# Shaping a minibinder for an ADP ribosyltransferase domain

The target is an ADP ribosyltransferase domain-containing protein from Bacillota.

Target sequence: MIKHIKRFTNENKYGKLNGEIYDKQKYREFKDISSAKTWGQEYYTDWSEKYKKTMRTSNSILNMGLSGNPIECYCGNTYREINPYLRFGKDDKFSHYRELSHILTLVLGSAPRIPENIVVYRLVGDTFIKKLIENNNKNSCIATQEKAFLSTSLLSDIVNSGEAYTNHKNMLKIYVEKGSVGIYVNTVTFRNEQEILLYPNGYLSMIEYPYFDKRLNKMIYECQLIYLNVL

Starting binder: MSAKSDEQLKKIQEDFKKNFKKDPELFVRALGALAVMPNFKEFAEDIIKDMDPNHKLYKKIVEAYERLKKEVEK

Predicted structure:
Amino acid sequence: MIKHIKRFTNENKYGKLNGEIYDKQKYREFKDISSAKTWGQEYYTDWSEKYKKTMRTSNSILNMGLSGNPIECYCGNTYREINPYLRFGKDDKFSHYRELSHILTLVLGSAPRIPENIVVYRLVGDTFIKKLIENNNKNSCIATQEKAFLSTSLLSDIVNSGEAYTNHKNMLKIYVEKGSVGIYVNTVTFRNEQEILLYPNGYLSMIEYPYFDKRLNKMIYECQLIYLNVL
Amino acid sequence: MSAKSDEQLKKIQEDFKKNFKKDPELFVRALGALAVMPNFKEFAEDIIKDMDPNHKLYKKIVEAYERLKKEVEK
């Protein structure tokens, strides 16, 4: 196999890369559930205990409905309504999903910032990948905006979760900088995904040409994640 | 990049404060989530000071706030 021919073909197919990570070794990558769980518990247990306690207290006095449990609500099923609201403005006539999205944003903003550079993973459909590649192409240097909250995992092994999203053929491998707004949600939700829920309006840029990972049986898209001042 | 995220959060907090002053029902629904904010006491008291004390929710909001304040002071 001739290396120069493969490199030239990738550049013709995908264009030049619109993102850059200077030193990938500065980003922590988790390989097993135990290390991810220990890390998440170390940094987020105290916050999540405060969150659960204040929600219990408020709900006992005020009967808060869905807004009283915003993380559990989002991570359960309500992302199906919150994300379309953020992406396309789809809401109900009482603006419930605008309200929930704003409350969840305040909750994320209260959590400890992501304490170090980390790598996270997300399975995505072909529509998002098409946009990512188009924005990477000629005249571009345009990062791809995700208007919704970005649900990710510390573990690439999410392909074995049995969830419907495991049928997606594409995986984002995302390099997240220390200080990013987000939370480890397992101390609240008790799911096995080792989930990092990140702030909305992130911008993703390709830092490598896509490659197939035989172990995961997925096409891998390595991306830089940046947050810009919104509004 | 964290500085830009902080600016976004600050703007969202100020927009919410304006909305909470106009809509005590919205403030009620958010109050538990607000308690996890580092500036919870200042934020909530600023809203409560401008509320009509005769509003039907005023006593419930003050009761919830005082309970939450004690919890976060521990």
């Amino acid at each position: 196999m001739i290396k120069h021919i493969k490199r030239f073909t990738n550049e013709n197919k995908y264009g030049k890369l619109n993102g850059e990570i200077y030193d990938k070794q500065k980003y922590r990558e988790f390989k097993d559930i135990s290390s991810a769980k220990t890390w998440g518990q170390e940094y987020y247990t105290d916050w999540s205990e405060k969150y659960k306690k204040t929600m219990r207290t408020s709900n006992s006095i005020l009967n808060m409905g869905l807004s009283g449990n915003p993380i559990e609500c989002y991570c359960g099923n309500t992302y199906r309504e919150i994300n379309p609201y953020l992406r396309f403005g789809k809401d109900d006539k009482f603006s419930h999903y605008r309200e929930l999205s704003h409350i969840l944003t305040l909750v994320l903003g209260s959590a400890p910032r992501i304490p170090e550079n980390i790598v996270v993973y997300r399975l995505v459909g072909d529509t998002f990948i098409k946009k990512l590649i188009e924005n990477n192409n000629k005249n571009s240097c345009i990062a791809t905006q995700e208007k919704a909250f970005l649900s990710t995992s510390l573990l690439s092994d999410i392909v074995n979760s049995g969830e419907a999203y495991t049928n997606h053929k594409n995986m984002l491998k995302i390099y997240v900088e220390k200080g990013s707004v987000g939370i480890y949600v397992n101390t609240v939700t008790f799911r096995n995904e080792q989930e990092i829920l990140l702030y909305p309006n992130g911008y993703l840029s390709m830092i490598e040409y896509p490659y197939f990972d035989k172990r995961l049986n997925k096409m891998i898209y390595e991306c830089q994640l940046i947050y810009l001042n919104v509004l | 990049m964290s500085a830009k995220s902080d600016e976004q959060l600050k703007k969202i907090q100020e927009d919410f404060k304006k909305n909470f002053k106009k809509d005590p029902e919205l403030f009620v629904r958010a109050l538990g989530a607000l308690a996890v904010m580092p500036n919870f006491k200042e934020f909530a008291e600023d809203i409560i000071k401008d509320m009509d004390p005769n509003h039907k929710l005023y006593k419930k909001i003050v009761e919830a706030y005082e309970r939450l304040k004690k919890e976060v002071e521990k």

Nothing here is measured in a lab: the structures are predicted, and each effect is judged by how a model rates the interface.

## The helical contact face

### Round 1

Problem: Binder Phe16, in helix 1, rests against target His102 and Leu106. What does Phe16 to His do?

Solution: It is predicted to boost binding and joins the baseline. His16 still touches target Leu106 and hydrogen-bonds to target Thr105. A polar ring may suit this partly polar surface, though the binder also shifts and gains contacts elsewhere.

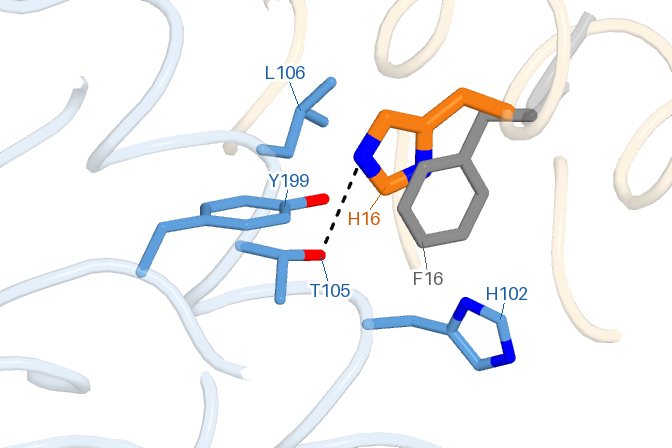
Phe16 to His, with the old binder overlaid on the new pose: old side chain gray, new orange, and target His102, Thr105, Leu106 and Tyr199 blue. Only one of the repeated predictions is pictured each time, with dashes for its possible hydrogen bonds; the discussion ignores those that don't recur across predictions.

### Round 2

Problem: Binder Leu31, in helix 2, grazes target Leu62. How does Leu31 to Ser fare?

Solution: The calculation strongly disfavors it, so Leu31 stays. Ser31 hydrogen-bonds to target Ser58, which does not explain the drop. Leucine may support the binder's own helix and core better.

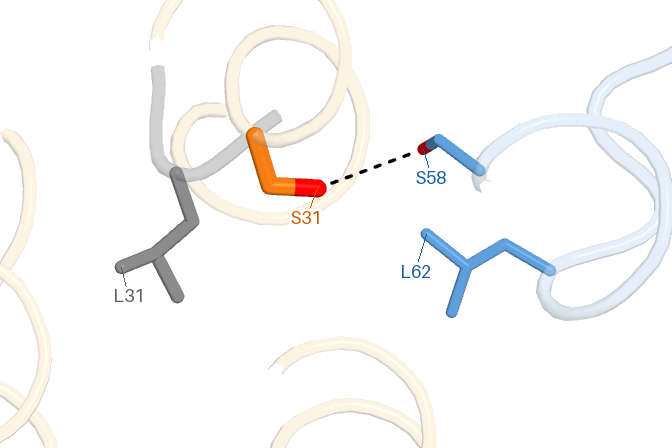
Leu31 to Ser beside target Ser58 and Leu62.

### Round 3

Problem: Binder Gln8, in helix 1, lies against target Tyr227. What follows from Gln8 to Asn?

Solution: Predicted binding diminishes, and Gln8 is retained. Asn8 hydrogen-bonds to the backbone of target Leu228 and Asn229, but the shorter side chain leaves the tyrosine, perhaps a poor trade.

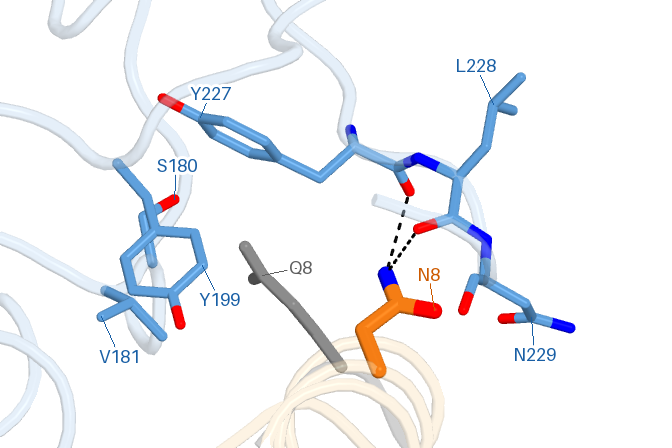
Gln8 to Asn near target Tyr227, Leu228 and Asn229.

### Round 4

Problem: The backbone of binder Gly32, in helix 2, hydrogen-bonds to target Ser58. What about Gly32 to Ser?

Solution: This mutation is heavily disfavored by the calculation and is dropped. Ser32 presses against target Met55 and Ser58, while binder Val36 and Met37 lose contacts. Even a small side chain probably crowds the closely spaced helices.

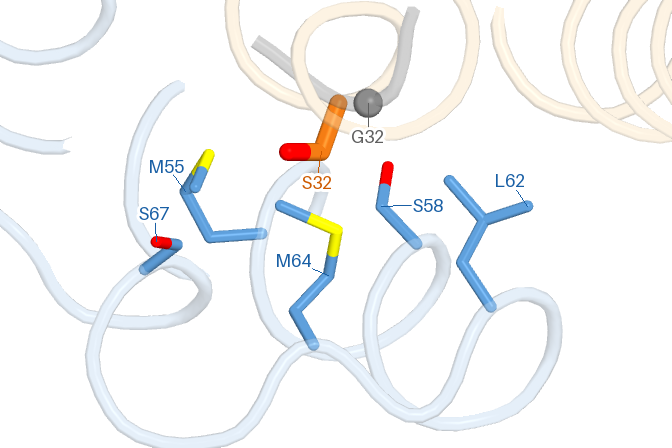
Gly32 to Ser with target Met55, Ser58 and Leu62.

### Round 5

Problem: Binder Asn19, in helix 1, touches target His102. What does Asn19 to Leu change?

Solution: The calculation favors it, and the baseline takes Leu19. Leucine meets the same histidine, probably offering its ring a better nonpolar surface. Binder His16 loses its hydrogen bond to target Thr105, suggesting that bond is dispensable.

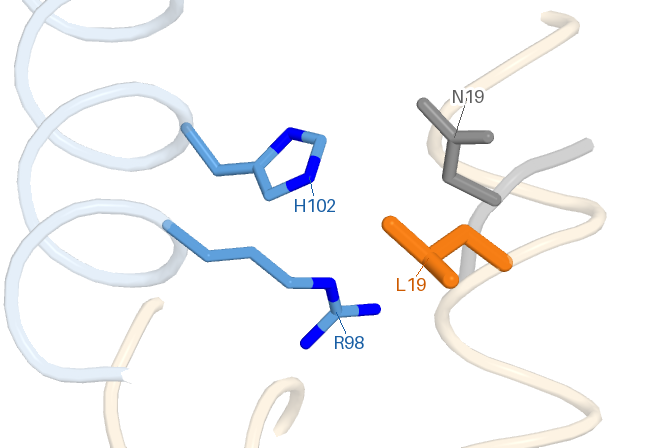
Asn19 to Leu beside target Arg98 and His102.

## The N-terminal loop and the patch around target Glu99 and His102

### Round 6

Problem: Binder Lys4, in the N-terminal loop, hydrogen-bonds through its backbone to target Asn229. How does Lys4 to Glu compare?

Solution: Predicted binding is about the same, and the baseline stands. Glu4 rests against that asparagine, so charge seems to matter little here.

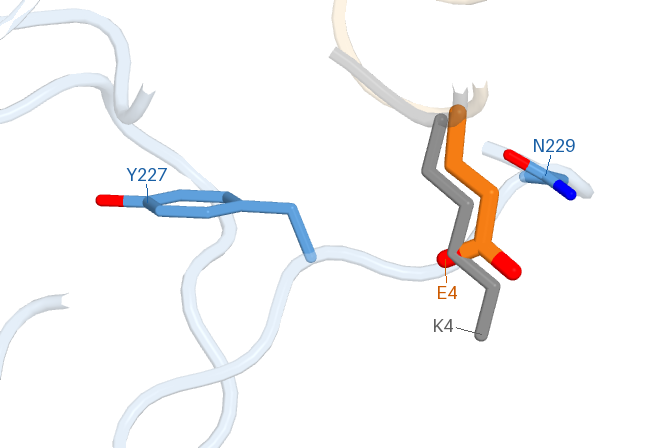
Lys4 to Glu near target Tyr227 and Asn229.

### Round 7

Problem: Binder Met1 (loop) touches target Glu177, binder Glu7 (helix 1) has no lasting partner, and binder Leu26 (helix 2) meets target Glu99 and His102. What do Met1 to Tyr, Glu7 to Ser and Leu26 to Arg do together?

Solution: They are predicted to diminish binding sharply and are discarded. Tyr1 meets target Gly179, Ser7 brushes target Asn229, and Arg26 forms a salt bridge with target Glu99 and a hydrogen bond to target Phe94's backbone. The binder shifts, and its His16 leaves target Leu106. That rearrangement may outweigh the new bonds, but no single mutation can be blamed.

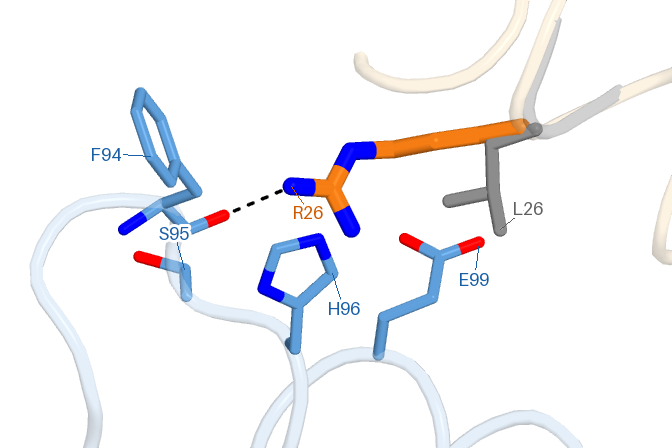
Leu26 to Arg near target Phe94 and Glu99, with the old binder overlaid on the new pose.

### Round 8

Problem: Binder Leu19 sits against target His102. What happens with Leu19 to Ser?

Solution: Computed binding diminishes greatly, so Leu19 remains. Ser19 makes no consistent target contact. Leucine outranks both asparagine and serine, suggesting that this position needs reach and nonpolar surface.

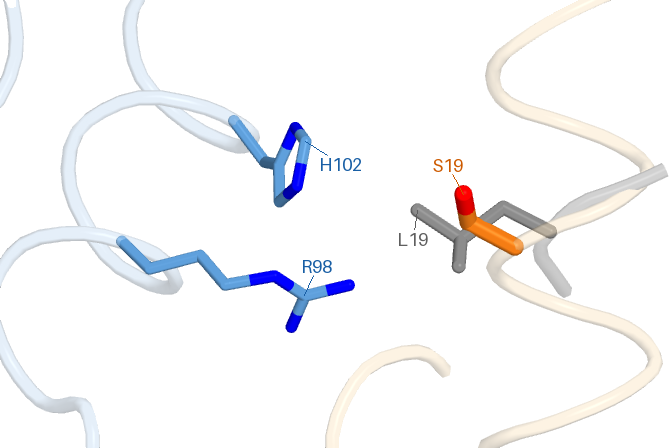
Leu19 to Ser beside target Arg98 and His102.

## Helix 2 and its neighbours

### Round 9

Problem: In helix 2, binder Arg29 forms a salt bridge with target Glu99 and hydrogen-bonds to target Met64's backbone, while binder Ala33 skims target Met55, Ile103, Leu106 and Val107. Binder Val72 (helix 4) touches target Lys50. How do Arg29 to Trp, Ala33 to Tyr and Val72 to Tyr fare?

Solution: The set is strongly disfavored by the calculation and is not kept. Trp29 contacts target Glu99, Leu100 and Ile103, Tyr33 extends to target Leu66 and Pro70, and Tyr72 hydrogen-bonds to target Thr54 and Ser58. Binder Gly32 and Ala35 both lose target Thr54, so the combined bulk may pry the helices apart.

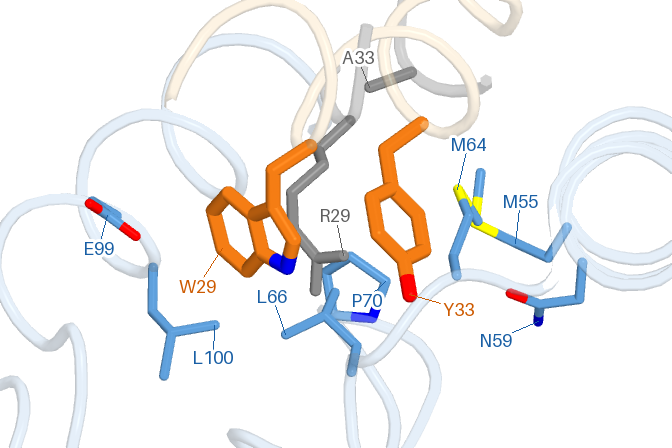
Arg29 to Trp and Ala33 to Tyr among target Met55, Met64, Leu66, Pro70, Glu99 and Leu100.

### Round 10

Problem: Binder Asp6 (helix 1), Asp23 (loop) and Arg29 form salt bridges with target Arg113, Arg98 and Glu99, respectively. What comes of Asp6 to Ala, Asp23 to Asn and Arg29 to Lys?

Solution: Together they are predicted to diminish binding, leaving the baseline unchanged. Ala6 loses contact, and Asn23 only grazes target Glu99. Lys29 keeps its salt bridge but loses target Met64. Removing the aspartates' charge pairs is a plausible cause, though neither is tested alone.

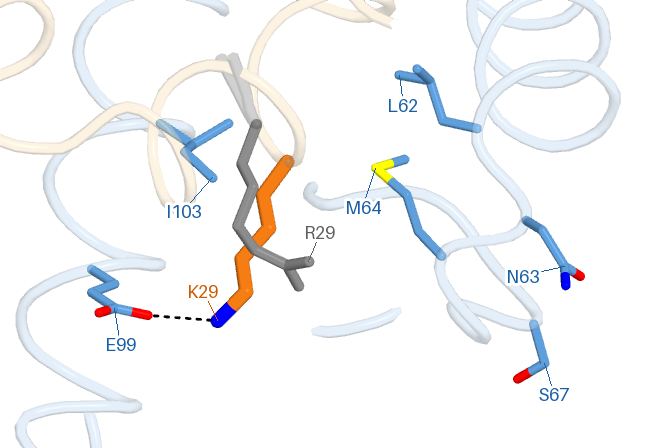
Arg29 to Lys near target Met64, Glu99 and Ile103.

### Round 11

Problem: Binder Ser5 (loop) hydrogen-bonds to target Gly179's backbone. Binder Val36 (helix 2) nestles among target Trp47, Lys50, Tyr51 and Ser110, and binder Glu71 (helix 4) touches target Lys53 and hydrogen-bonds to target Thr57. What about Ser5 to Leu, Val36 to Gln and Glu71 to Tyr?

Solution: The calculation disfavors the trio, which is set aside. Leu5 touches target Val181. Gln36 hydrogen-bonds to target Trp47's backbone but leaves target Tyr51 and Ser110, and Tyr71 trades its hydrogen bond for contact with target Thr54. Lost bonds or a polar group in valine's niche could each contribute.

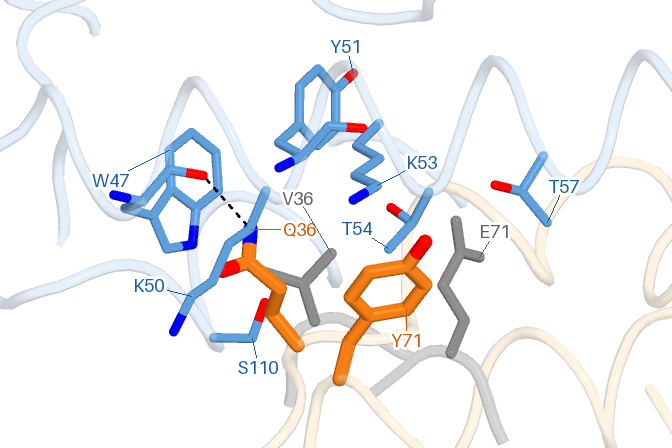
Val36 to Gln and Glu71 to Tyr with target Trp47, Lys50, Tyr51, Lys53, Thr54 and Thr57.

### Round 12

Problem: Binder Ala35, in helix 2, contacts target Thr54. What does Ala35 to Tyr do?

Solution: The calculation is essentially indifferent, so Ala35 stays. Tyr35 also reaches target Thr57, but losses elsewhere, around target Leu62 and Met64, may offset this.

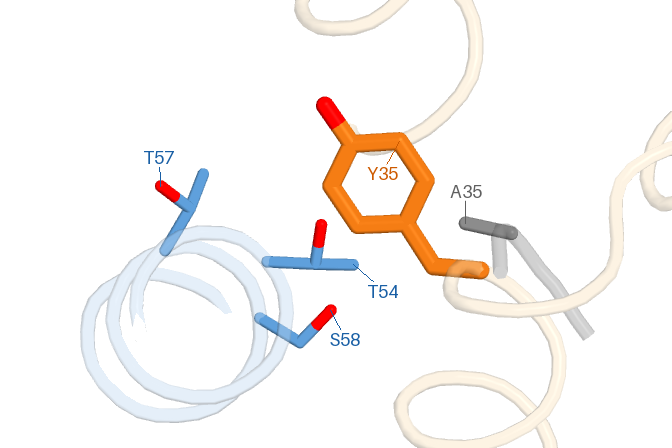
Ala35 to Tyr beside target Thr54, Thr57 and Ser58.

## The N-terminal loop and the patch around target Met64

### Round 13

Problem: Binder Lys4 bonds through its backbone to target Asn229, binder Val28 (helix 2) touches target Leu62, and binder Arg29 engages target Met64 and Glu99. What results from Lys4 to Leu, Val28 to Ala and Arg29 to Leu?

Solution: The combination is predicted to boost binding and becomes the baseline. Leu4 lies against target Tyr199 and Tyr227, and binder Ser2 and Ala3 gain hydrogen bonds. Ala28 touches target Leu62 and Met64, while Leu29 meets target Leu66 and Ile103. Better loop anchoring and nonpolar packing are likely reasons, but their shares cannot be separated.

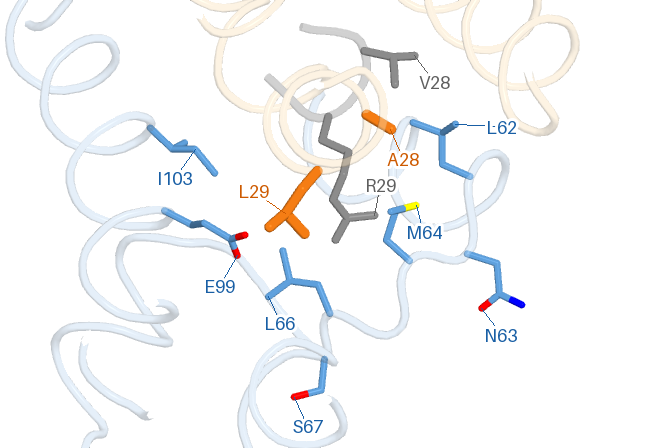
Arg29 to Leu and Val28 to Ala among target Leu62, Met64, Leu66, Glu99 and Ile103.

### Round 14

Problem: Binder Leu29 rests on target Leu66 and Ile103. How does Leu29 to Lys compare?

Solution: Modelled binding hardly moves, and the baseline keeps Leu29. Lys29 touches target Met64 and restores the salt bridge to target Glu99. Charge pairing and nonpolar packing appear roughly interchangeable here.

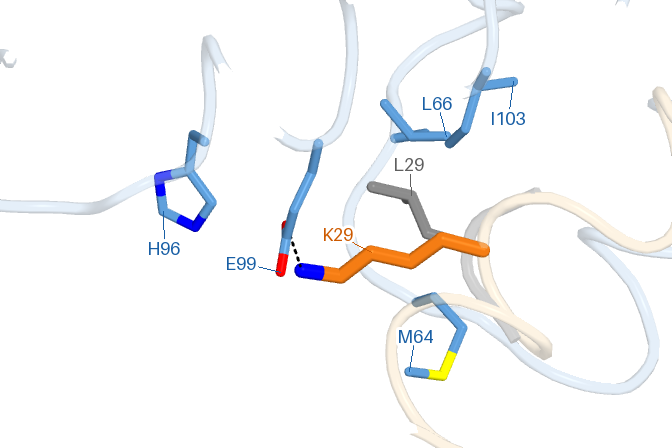
Leu29 to Lys near target Met64, Leu66, Glu99 and Ile103.

### Round 15

Problem: The backbone of binder Ala3, in the loop, hydrogen-bonds to target Asn229. What does Ala3 to Arg change?

Solution: Little changes in predicted binding, so Ala3 remains. Arg3 keeps the backbone bond and pairs with target Glu177, but also approaches target Arg113. Attraction and repulsion may cancel.

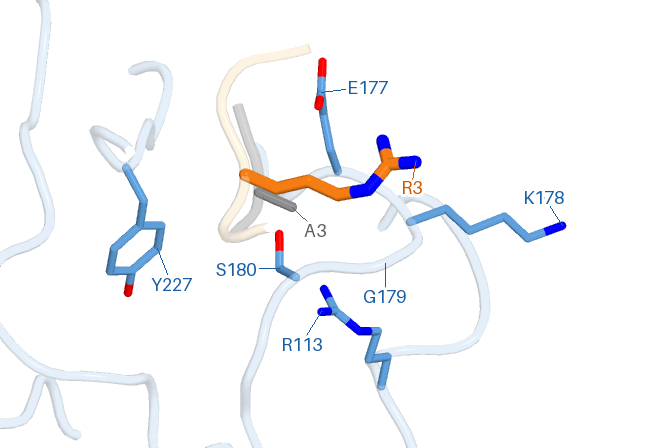
Ala3 to Arg beside target Arg113, Glu177 and Gly179.

## The whole interface

The best design comes from round 13, and the calculation strongly favors it over the start. It carries Lys4 to Leu, Phe16 to His, Asn19 to Leu, Val28 to Ala and Arg29 to Leu.

Final binder: MSALSDEQLKKIQEDHKKLFKKDPELFALALGALAVMPNFKEFAEDIIKDMDPNHKLYKKIVEAYERLKKEVEK

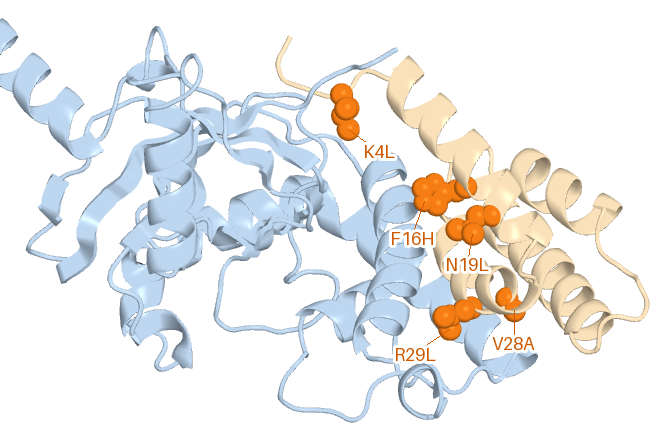
The final complex, with the target pale blue, the binder pale orange and side chains that differ from the start as orange spheres.

Against target His102 and Leu106, the predictions favor histidine over phenylalanine at binder position 16, with leucine at 19. In binder helix 2, they strongly prefer Leu31 and Gly32 to serine. Binder Gln8 also outranks the shorter asparagine.

Evidence from combined mutations is less certain. It points to a nonpolar binder residue 4 against target Tyr199 and Tyr227, small side chains at binder positions 28 and 33, and nonpolar ones at 26 and 36. It also supports keeping binder Asp6 opposite target Arg113, and binder Glu71 beside target Thr57.

Binder position 29 accepts leucine or lysine, and positions 3 and 35 tolerate the larger residues tried without gain. Overall, the predictions favor designs that avoid crowding at binder positions 32 and 33 and preserve the existing close fit, since a new hydrogen bond often fails to make up for disturbing it.